The starting design is a 64-residue helical minibinder set against a BadF-type ATPase from Georgenia.

Target: MSTVLAVDLGGSGSRARLTGPGGAREASGERLRVSPSGLVAAPLVTALVERLGVRVGDVDAVCVGSSGILTLSDGPQVVLDAVRSVLGNVRTVVASDAVTSAVGALGGRPGAVVLTGTGSTALGTDLADCWRKVDGWGHVLGDAGSGSWIGMRALQTALEQHDGRRADAAALLAATVARLGAPESWPRQIYTREDRAGVLASVVPDVAGLSEDGDGVSREVLRLAGRELARSLGAALRPPVPPLASWTGGVFGAAVVLETMREELTRLRPDVVLDPPRGTSLDGAELLARRALTGDLQPAEPLLTVRRSDDGSSAPGFPD

Starting design: SWEGLSPAARLFADLLERQKARFRDDPDLYPEQREQIRRHIEQMSDPNALLDEEEVRGVMNLVY

Backbone model:
Amino acid sequence: MSTVLAVDLGGSGSRARLTGPGGAREASGERLRVSPSGLVAAPLVTALVERLGVRVGDVDAVCVGSSGILTLSDGPQVVLDAVRSVLGNVRTVVASDAVTSAVGALGGRPGAVVLTGTGSTALGTDLADCWRKVDGWGHVLGDAGSGSWIGMRALQTALEQHDGRRADAAALLAATVARLGAPESWPRQIYTREDRAGVLASVVPDVAGLSEDGDGVSREVLRLAGRELARSLGAALRPPVPPLASWTGGVFGAAVVLETMREELTRLRPDVVLDPPRGTSLDGAELLARRALTGDLQPAEPLLTVRRSDDGSSAPGFPD
Amino acid sequence: SWEGLSPAARLFADLLERQKARFRDDPDLYPEQREQIRRHIEQMSDPNALLDEEEVRGVMNLVY
Repeated sequence: MSTVLAVDLGGSGSRARLTGPGGAREASGERLRVSPSGLVAAPLVTALVERLGVRVGDVDAVCVGSSGILTLSDGPQVVLDAVRSVLGNVRTVVASDAVTSAVGALGGRPGAVVLTGTGSTALGTDLADCWRKVDGWGHVLGDAGSGSWIGMRALQTALEQHDGRRADAAALLAATVARLGAPESWPRQIYTREDRAGVLASVVPDVAGLSEDGDGVSREVLRLAGRELARSLGAALRPPVPPLASWTGGVFGAAVVLETMREELTRLRPDVVLDPPRGTSLDGAELLARRALTGDLQPAEPLLTVRRSDDGSSAPGFPD
Repeated sequence: SWEGLSPAARLFADLLERQKARFRDDPDLYPEQREQIRRHIEQMSDPNALLDEEEVRGVMNLVY
């Protein structure tokens, strides 16, 4: 049985899992940061490898799932270089955290996943040549059904109540005032902040709580989000992606969102099996590392970058 | 000059220039914006500074 290393580099922390004939071990580390030198990956990989007691030559393949690699054009290369500096010329996969999250949720099966948090993206794959991204255009142009989308609609609805344009959103107004303060302060809080989408998403628990307490306005915002997520997932499920779907992300903690997405997806695509997530992004990284061992994994840059252990040869290509 | 810089170093240099211009030239900044810009100028002037990716994206959204 081959030995693989799965690594997850994220904004809240880093993790690694070494899996081989002797079983599995895990380690945790610091969060991923950025400097003028790029993603600061090498110290994190070094620390995780040291904590696991891994030496050069011990690992047959590595997959690093990372946040931030789509923000910087050299993100994948920086991570590849970090792995090389610590583990040498091992088979290495570098993947967006969207890819590792989707592969983890699917349990390594081809299909589609809708990934929700502050933003929203659906990713469909046949685990071969197709890696289809749907939405993910940010909170201004897209991310329909995400936390920021729900928050925006909730605050807009609360402002309608505040202005007298509606009379049925008093509970939502009260909850959003309790969280953010007086409505007159909201434009300044939101339009001037670099973390605007996160501020919008911060009200999702309030919307969810009110919906559970029987507030119809809050429930309808969440139902609209569920329908939008179903549309994105349905678009990701077009051929060659088989009709298997899953989901991940904190928005689905609101049961109305999940139930509405299921209802709408069944209406749009009655052939689709919607299956609960089977694993985490770290599980997805492990599955990709093992797939790289078989040689079946094709790059799909910048989402998925593959380095073979012997690609560094100086000889190939001369006779052409 | 840009020619020898990595993509990240080019981005940080450009963001630094834009933030300095905003700090100097924009009379309408709220106090919390002025403090945010001052902090980002300090961080982006330091070759050893470490920022969250979300912070970098946030500055990009404000200046581009």

The binder rests mostly on target loops. In its first helix, Pro7 meets the target's Asp74, and Phe12 covers Val34, Ser35 and Pro36. Binder residues from Tyr30 to His40 face the target's Arg188, Thr192 and Glu194. Further on, binder Leu51 makes a backbone hydrogen bond with target Val34, and binder Glu53 reaches target Gly68 and Thr71.

All structures and binding changes here come from a computer model judging predicted interfaces, with nothing measured.

## Mutant 1

Q: What does H40R+N61F do to the starting design?

A: Predicted affinity decreases. Binder Arg40 turns a hydrogen bond with target Glu194 into a salt bridge, while neighbouring Arg39 loses its own. Phe61 reaches the target's His139, Val140 and Arg196, where Asn61 had no steady partner. These contacts do not explain the decline.

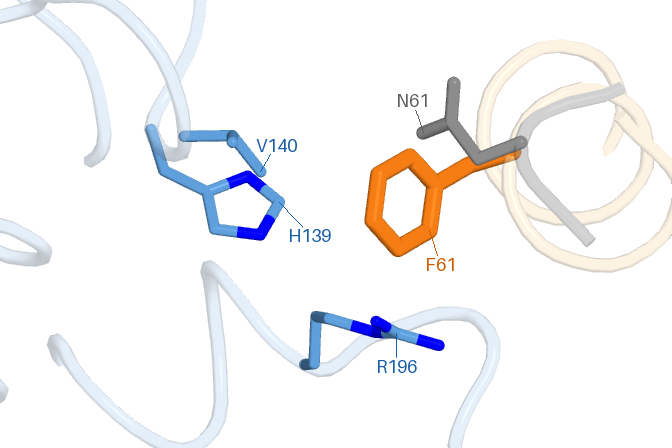
N61F beside target His139, Val140 and Arg196, with the old side chain gray, the new one orange and target residues blue. Each close-up shows one of several predicted models, with close polar atoms joined by dashes; the text counts only contacts that most of the models share.

## Mutant 2

Q: How does Q36I+L62I, in the second and third helices, compare?

A: It underperforms in silico. Binder position 36 still only grazes target Thr192 and Glu194, and Ile62 leans on Glu194 as leucine did. The contacts offer no clear cause.

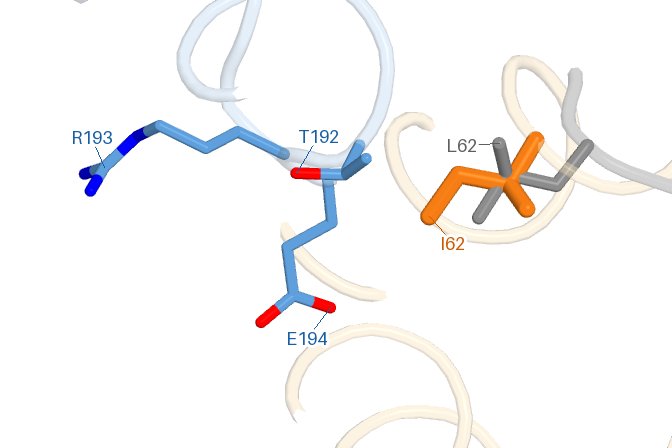
L62I with target Thr192, Arg193 and Glu194.

## Mutant 3

Q: What follows from A8G+Y30V?

A: The mutant is less likely to bind, by the model. Binder Val30 loses the tyrosine's contact with target Arg188 and Thr192, Gly8 brushes fewer residues than alanine, and the Arg39 bridge to target Glu194 disappears. Lost surface may be responsible, though glycine can also loosen a helix.

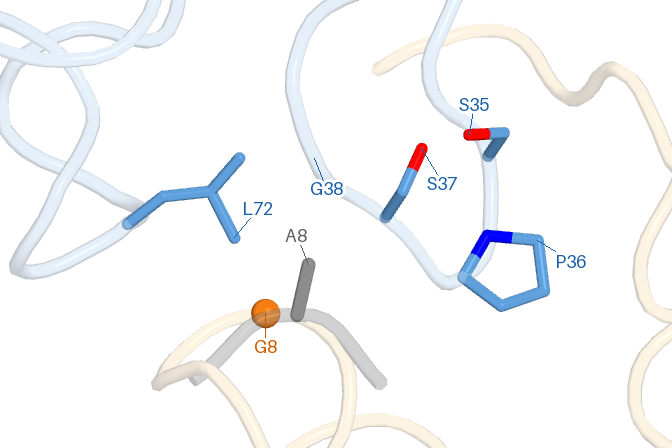
A8G with target Ser35, Pro36, Ser37, Gly38 and Leu72.

## Mutant 4

Q: What is the effect of P7F, in the first helix?

A: It is expected to reduce affinity. Binder Phe7 lies against target Leu72 instead of Asp74. That pairing looks attractive, but compact, rigid proline may suit the start of this helix better.

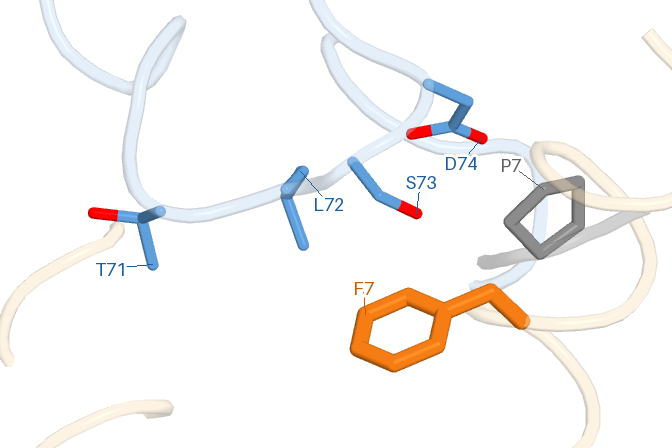
P7F with target Thr71, Leu72, Ser73 and Asp74.

## Mutant 5

Q: How does H40R fare alone?

A: Predicted affinity increases, making this the current lead. Binder Arg40 takes over from Arg39 in bridging to target Glu194, and Asn61 gains a backbone hydrogen bond with target Arg196. Arginine's reach and dependable positive charge probably suit the glutamate. Mutant 1 differs only by N61F, which therefore appears costly in that setting.

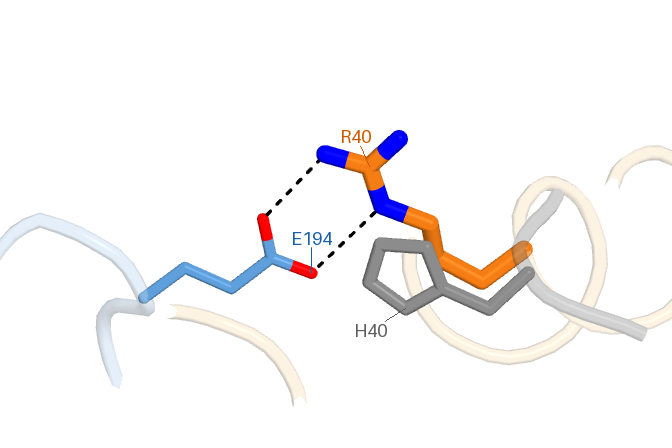
H40R with target Glu194.

## Mutant 6

Q: What happens with P7R+L51A?

A: The mutant is far less likely to bind, by the model, and cannot be placed reliably. In the current lead, binder Pro7 touches target Asp74 and Leu51 pairs with Val34. Alanine could keep that backbone bond, so the cause may be lost leucine bulk, the missing proline or both.

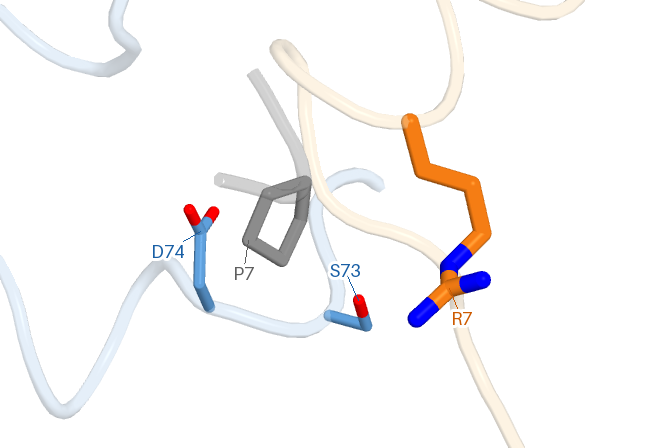
P7R with target Ser73 and Asp74.

## Mutant 7

Q: Where does F12I+Y30T leave the design?

A: Predicted affinity falls sharply, and no trustworthy arrangement emerges. The binder gives up the rings that covered the target's Val34 to Pro36 stretch and its Arg188 and Thr192. Smaller, branched side chains may cover too little, but their effects cannot be separated.

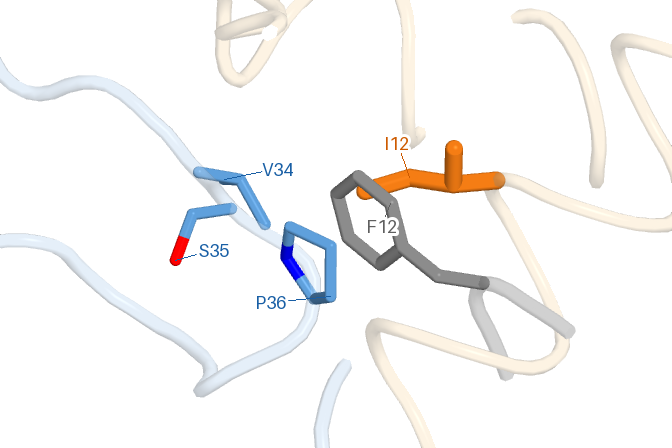
F12I with target Val34, Ser35 and Pro36.

## Mutant 8

Q: What comes of S6N+E53Q?

A: It underperforms badly in silico, leaving its position uncertain. Binder Ser6 was peripheral, whereas Glu53 hydrogen-bonded to target Thr71 and the Gly68 backbone. Glutamine might disturb those bonds, though Asn6 could contribute too.

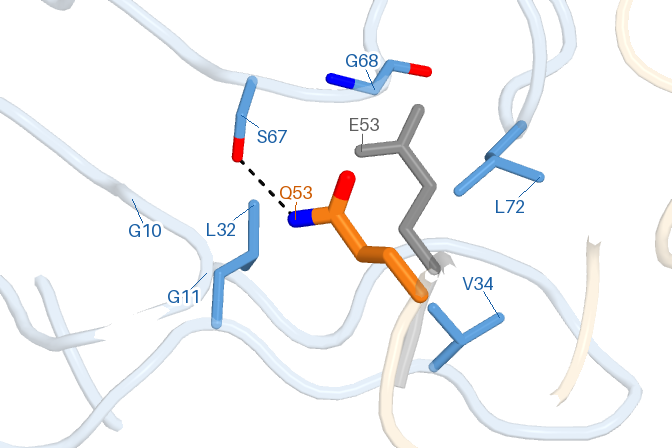
E53Q with target Gly10, Gly11, Leu32, Val34, Ser67, Gly68 and Leu72.

## Mutant 9

Q: How does the model judge F12W+N61F?

A: It outperforms in silico and becomes the current lead, retaining H40R. Binder Trp12 covers target Val34, Ser35 and Pro36, while Phe61 trades a backbone bond with Arg196 for contact with His139, Val140 and Arg196. Binder Ala8 gains a backbone bond to Asp74 and Arg57 reaches Thr71, although Ala9 and Glu53 lose their bonds to Pro36 and Gly68. Only F12W separates this design from mutant 1, suggesting that the broader ring drives the gain.

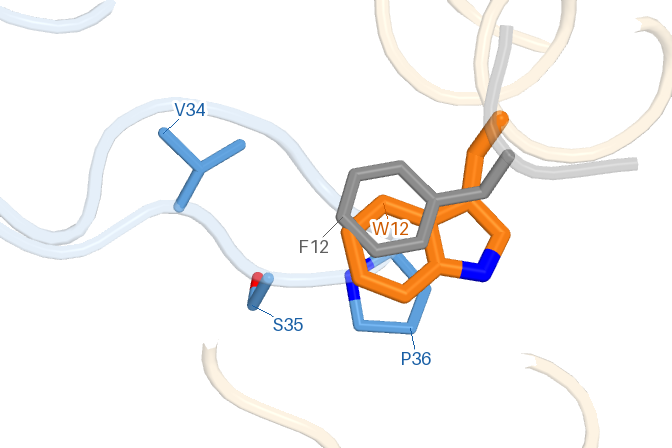
F12W with target Val34, Ser35 and Pro36.

## Mutant 10

Q: What does P31A+Q33R do in the second helix?

A: It is expected to reduce affinity greatly, and the complex cannot be modelled with confidence. Binder Pro31 only skimmed target Arg188, while Gln33 rested on Thr192. Added positive charge near Arg188 may be unwelcome, or losing proline may alter the helix's start.

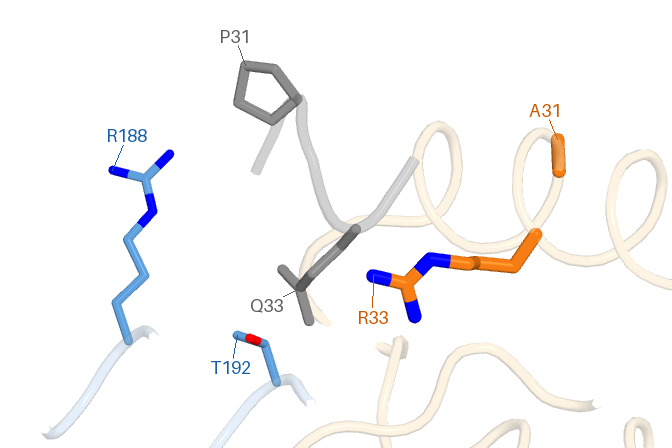
P31A+Q33R laid onto the current lead's pose, with target Arg188 and Thr192.

## Mutant 11

Q: How does Q36E+E53D turn out?

A: Predicted affinity drops steeply, with no dependable placement. Binder Gln36 lay against target Glu194, which could repel a glutamate. Asp53 may also be too short to reach target Thr71 as Glu53 did.

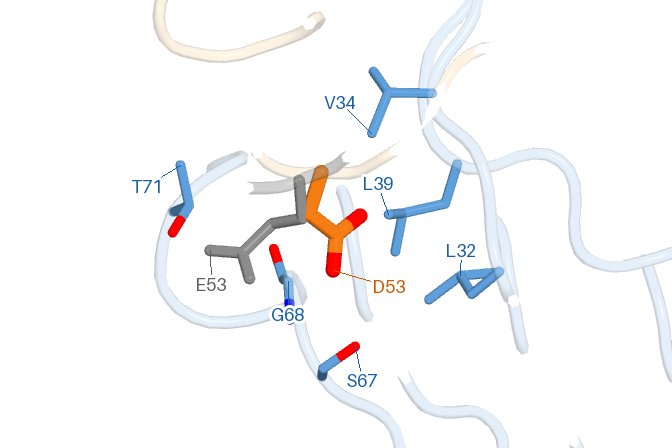
E53D laid onto the current lead's pose, with target Leu32, Val34, Leu39, Ser67, Gly68 and Thr71.

## Mutant 12

Q: What does reversing a charge with E53K do?

A: The model makes this mutant much less likely to bind. Binder Lys53 touches target Ser67 and Gly68 but lacks the hydrogen bond to Thr71. Binder Arg57 also leaves Thr71, and Ala8 loses its bond to Asp74. A long, positive side chain seems to fit poorly here.

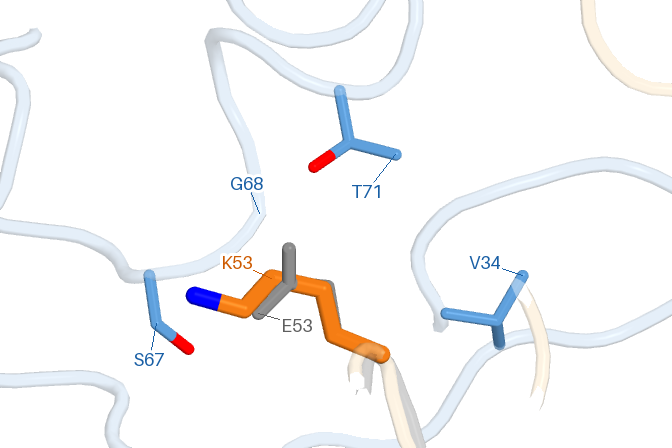
E53K with target Val34, Ser67, Gly68 and Thr71.

## Mutant 13

Q: What is the result of Q33E+E53V?

A: Predicted affinity increases greatly, and both substitutions join the current lead. Binder Glu33 stays against target Thr192, and its charge may complement nearby Arg188. Val53 keeps contact with target Gly68, while binder Arg57 now supplies the hydrogen bond to Thr71. Small, nonpolar valine may spare the cost of burying a polar group, but neither substitution was tested alone.

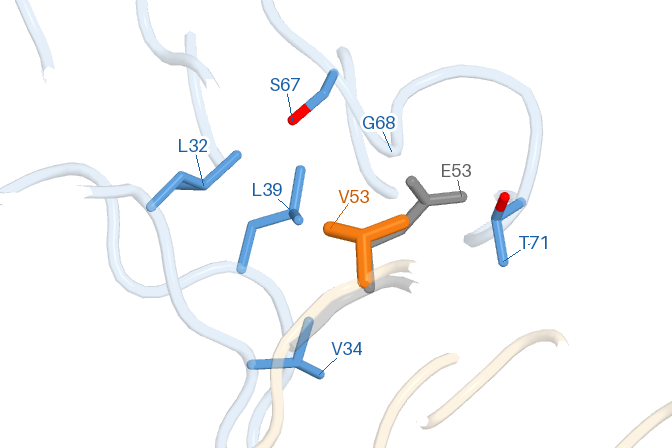
E53V with target Leu32, Val34, Leu39, Ser67, Gly68 and Thr71.

## Mutant 14

Q: How does L51F, in the loop before the third helix, perform?

A: It underperforms by a wide margin in silico. The backbone bond to target Val34 survives, but binder Trp12 loses contact with that residue. The added ring may displace the tryptophan.

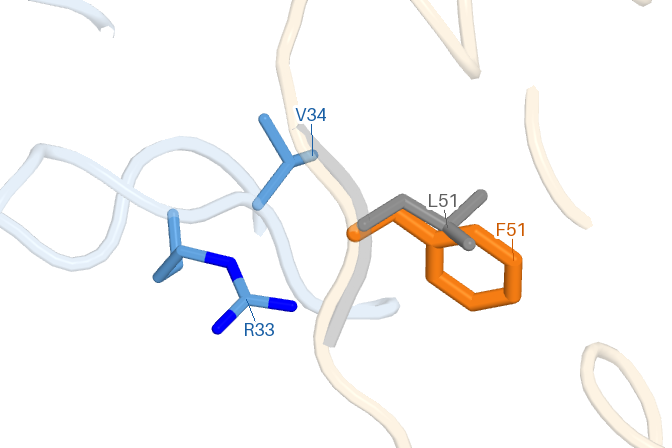
L51F with target Arg33 and Val34.

## Mutant 15

Q: What does A8N+W12F change?

A: A large reduction in affinity is expected. Binder Asn8 touches target Gly38 but loses the backbone bond to Asp74, and Leu50 leaves target Ser35. Phe12 keeps the tryptophan's partners with a smaller ring. Renewed bonding between binder Ala9 and target Pro36, and contact between Val53 and Thr71, apparently do not compensate. Either substitution could be responsible.

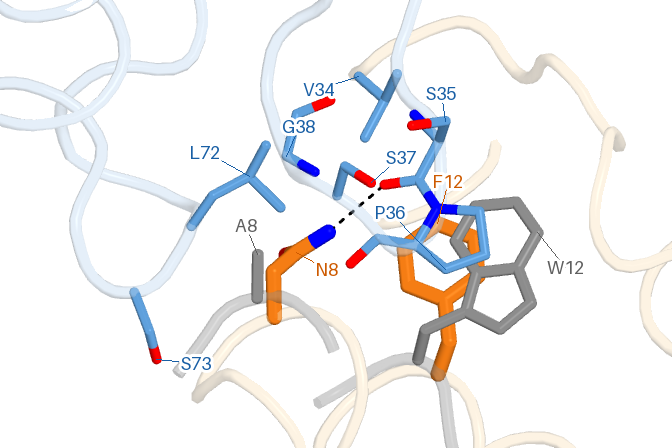
A8N+W12F with target Val34, Ser35, Pro36, Ser37, Gly38, Leu72 and Ser73.

## What the target wants

The best design is mutant 13, carrying F12W+Q33E+H40R+E53V+N61F. Its interface is confidently modelled, and its predicted affinity is far above the starting design's.

Final design: SWEGLSPAARLWADLLERQKARFRDDPDLYPEEREQIRRRIEQMSDPNALLDVEEVRGVMFLVY

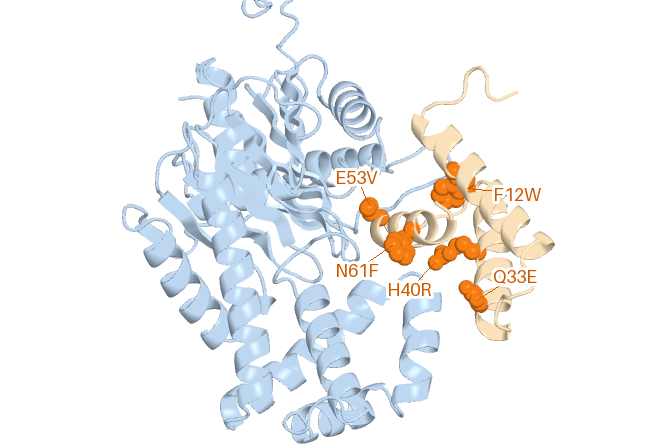
The final complex, with the target pale blue, the binder pale orange and side chains that differ from the start as orange spheres.

Along the target's Arg31 to Pro36 loop, the predictions favor a broad aromatic at binder position 12, leucine at 51 beside its backbone bond, and Asp52 bridging to target Arg31 and Arg33. Near target Asp74, they favor compact Pro7 and Ala8.

Across the interface, they favor binder Arg40 opposite target Glu194, with neutral Gln36 nearby, and Tyr30, Glu32 and Glu33 facing target Arg188 and Thr192. At target Gly68 and Thr71, the favored arrangement is small, nonpolar Val53 with Arg57 providing the hydrogen bond. Binder Phe61 covers target His139, Val140 and Arg196, though its own benefit is unproven.

The clearest things to avoid, by the model, are phenylalanine at binder position 7 or 51 and lysine at 53. Shrinking the rings at 12 and 30, or introducing Arg33 or Glu36, also looks unfavorable, although that evidence comes from paired substitutions.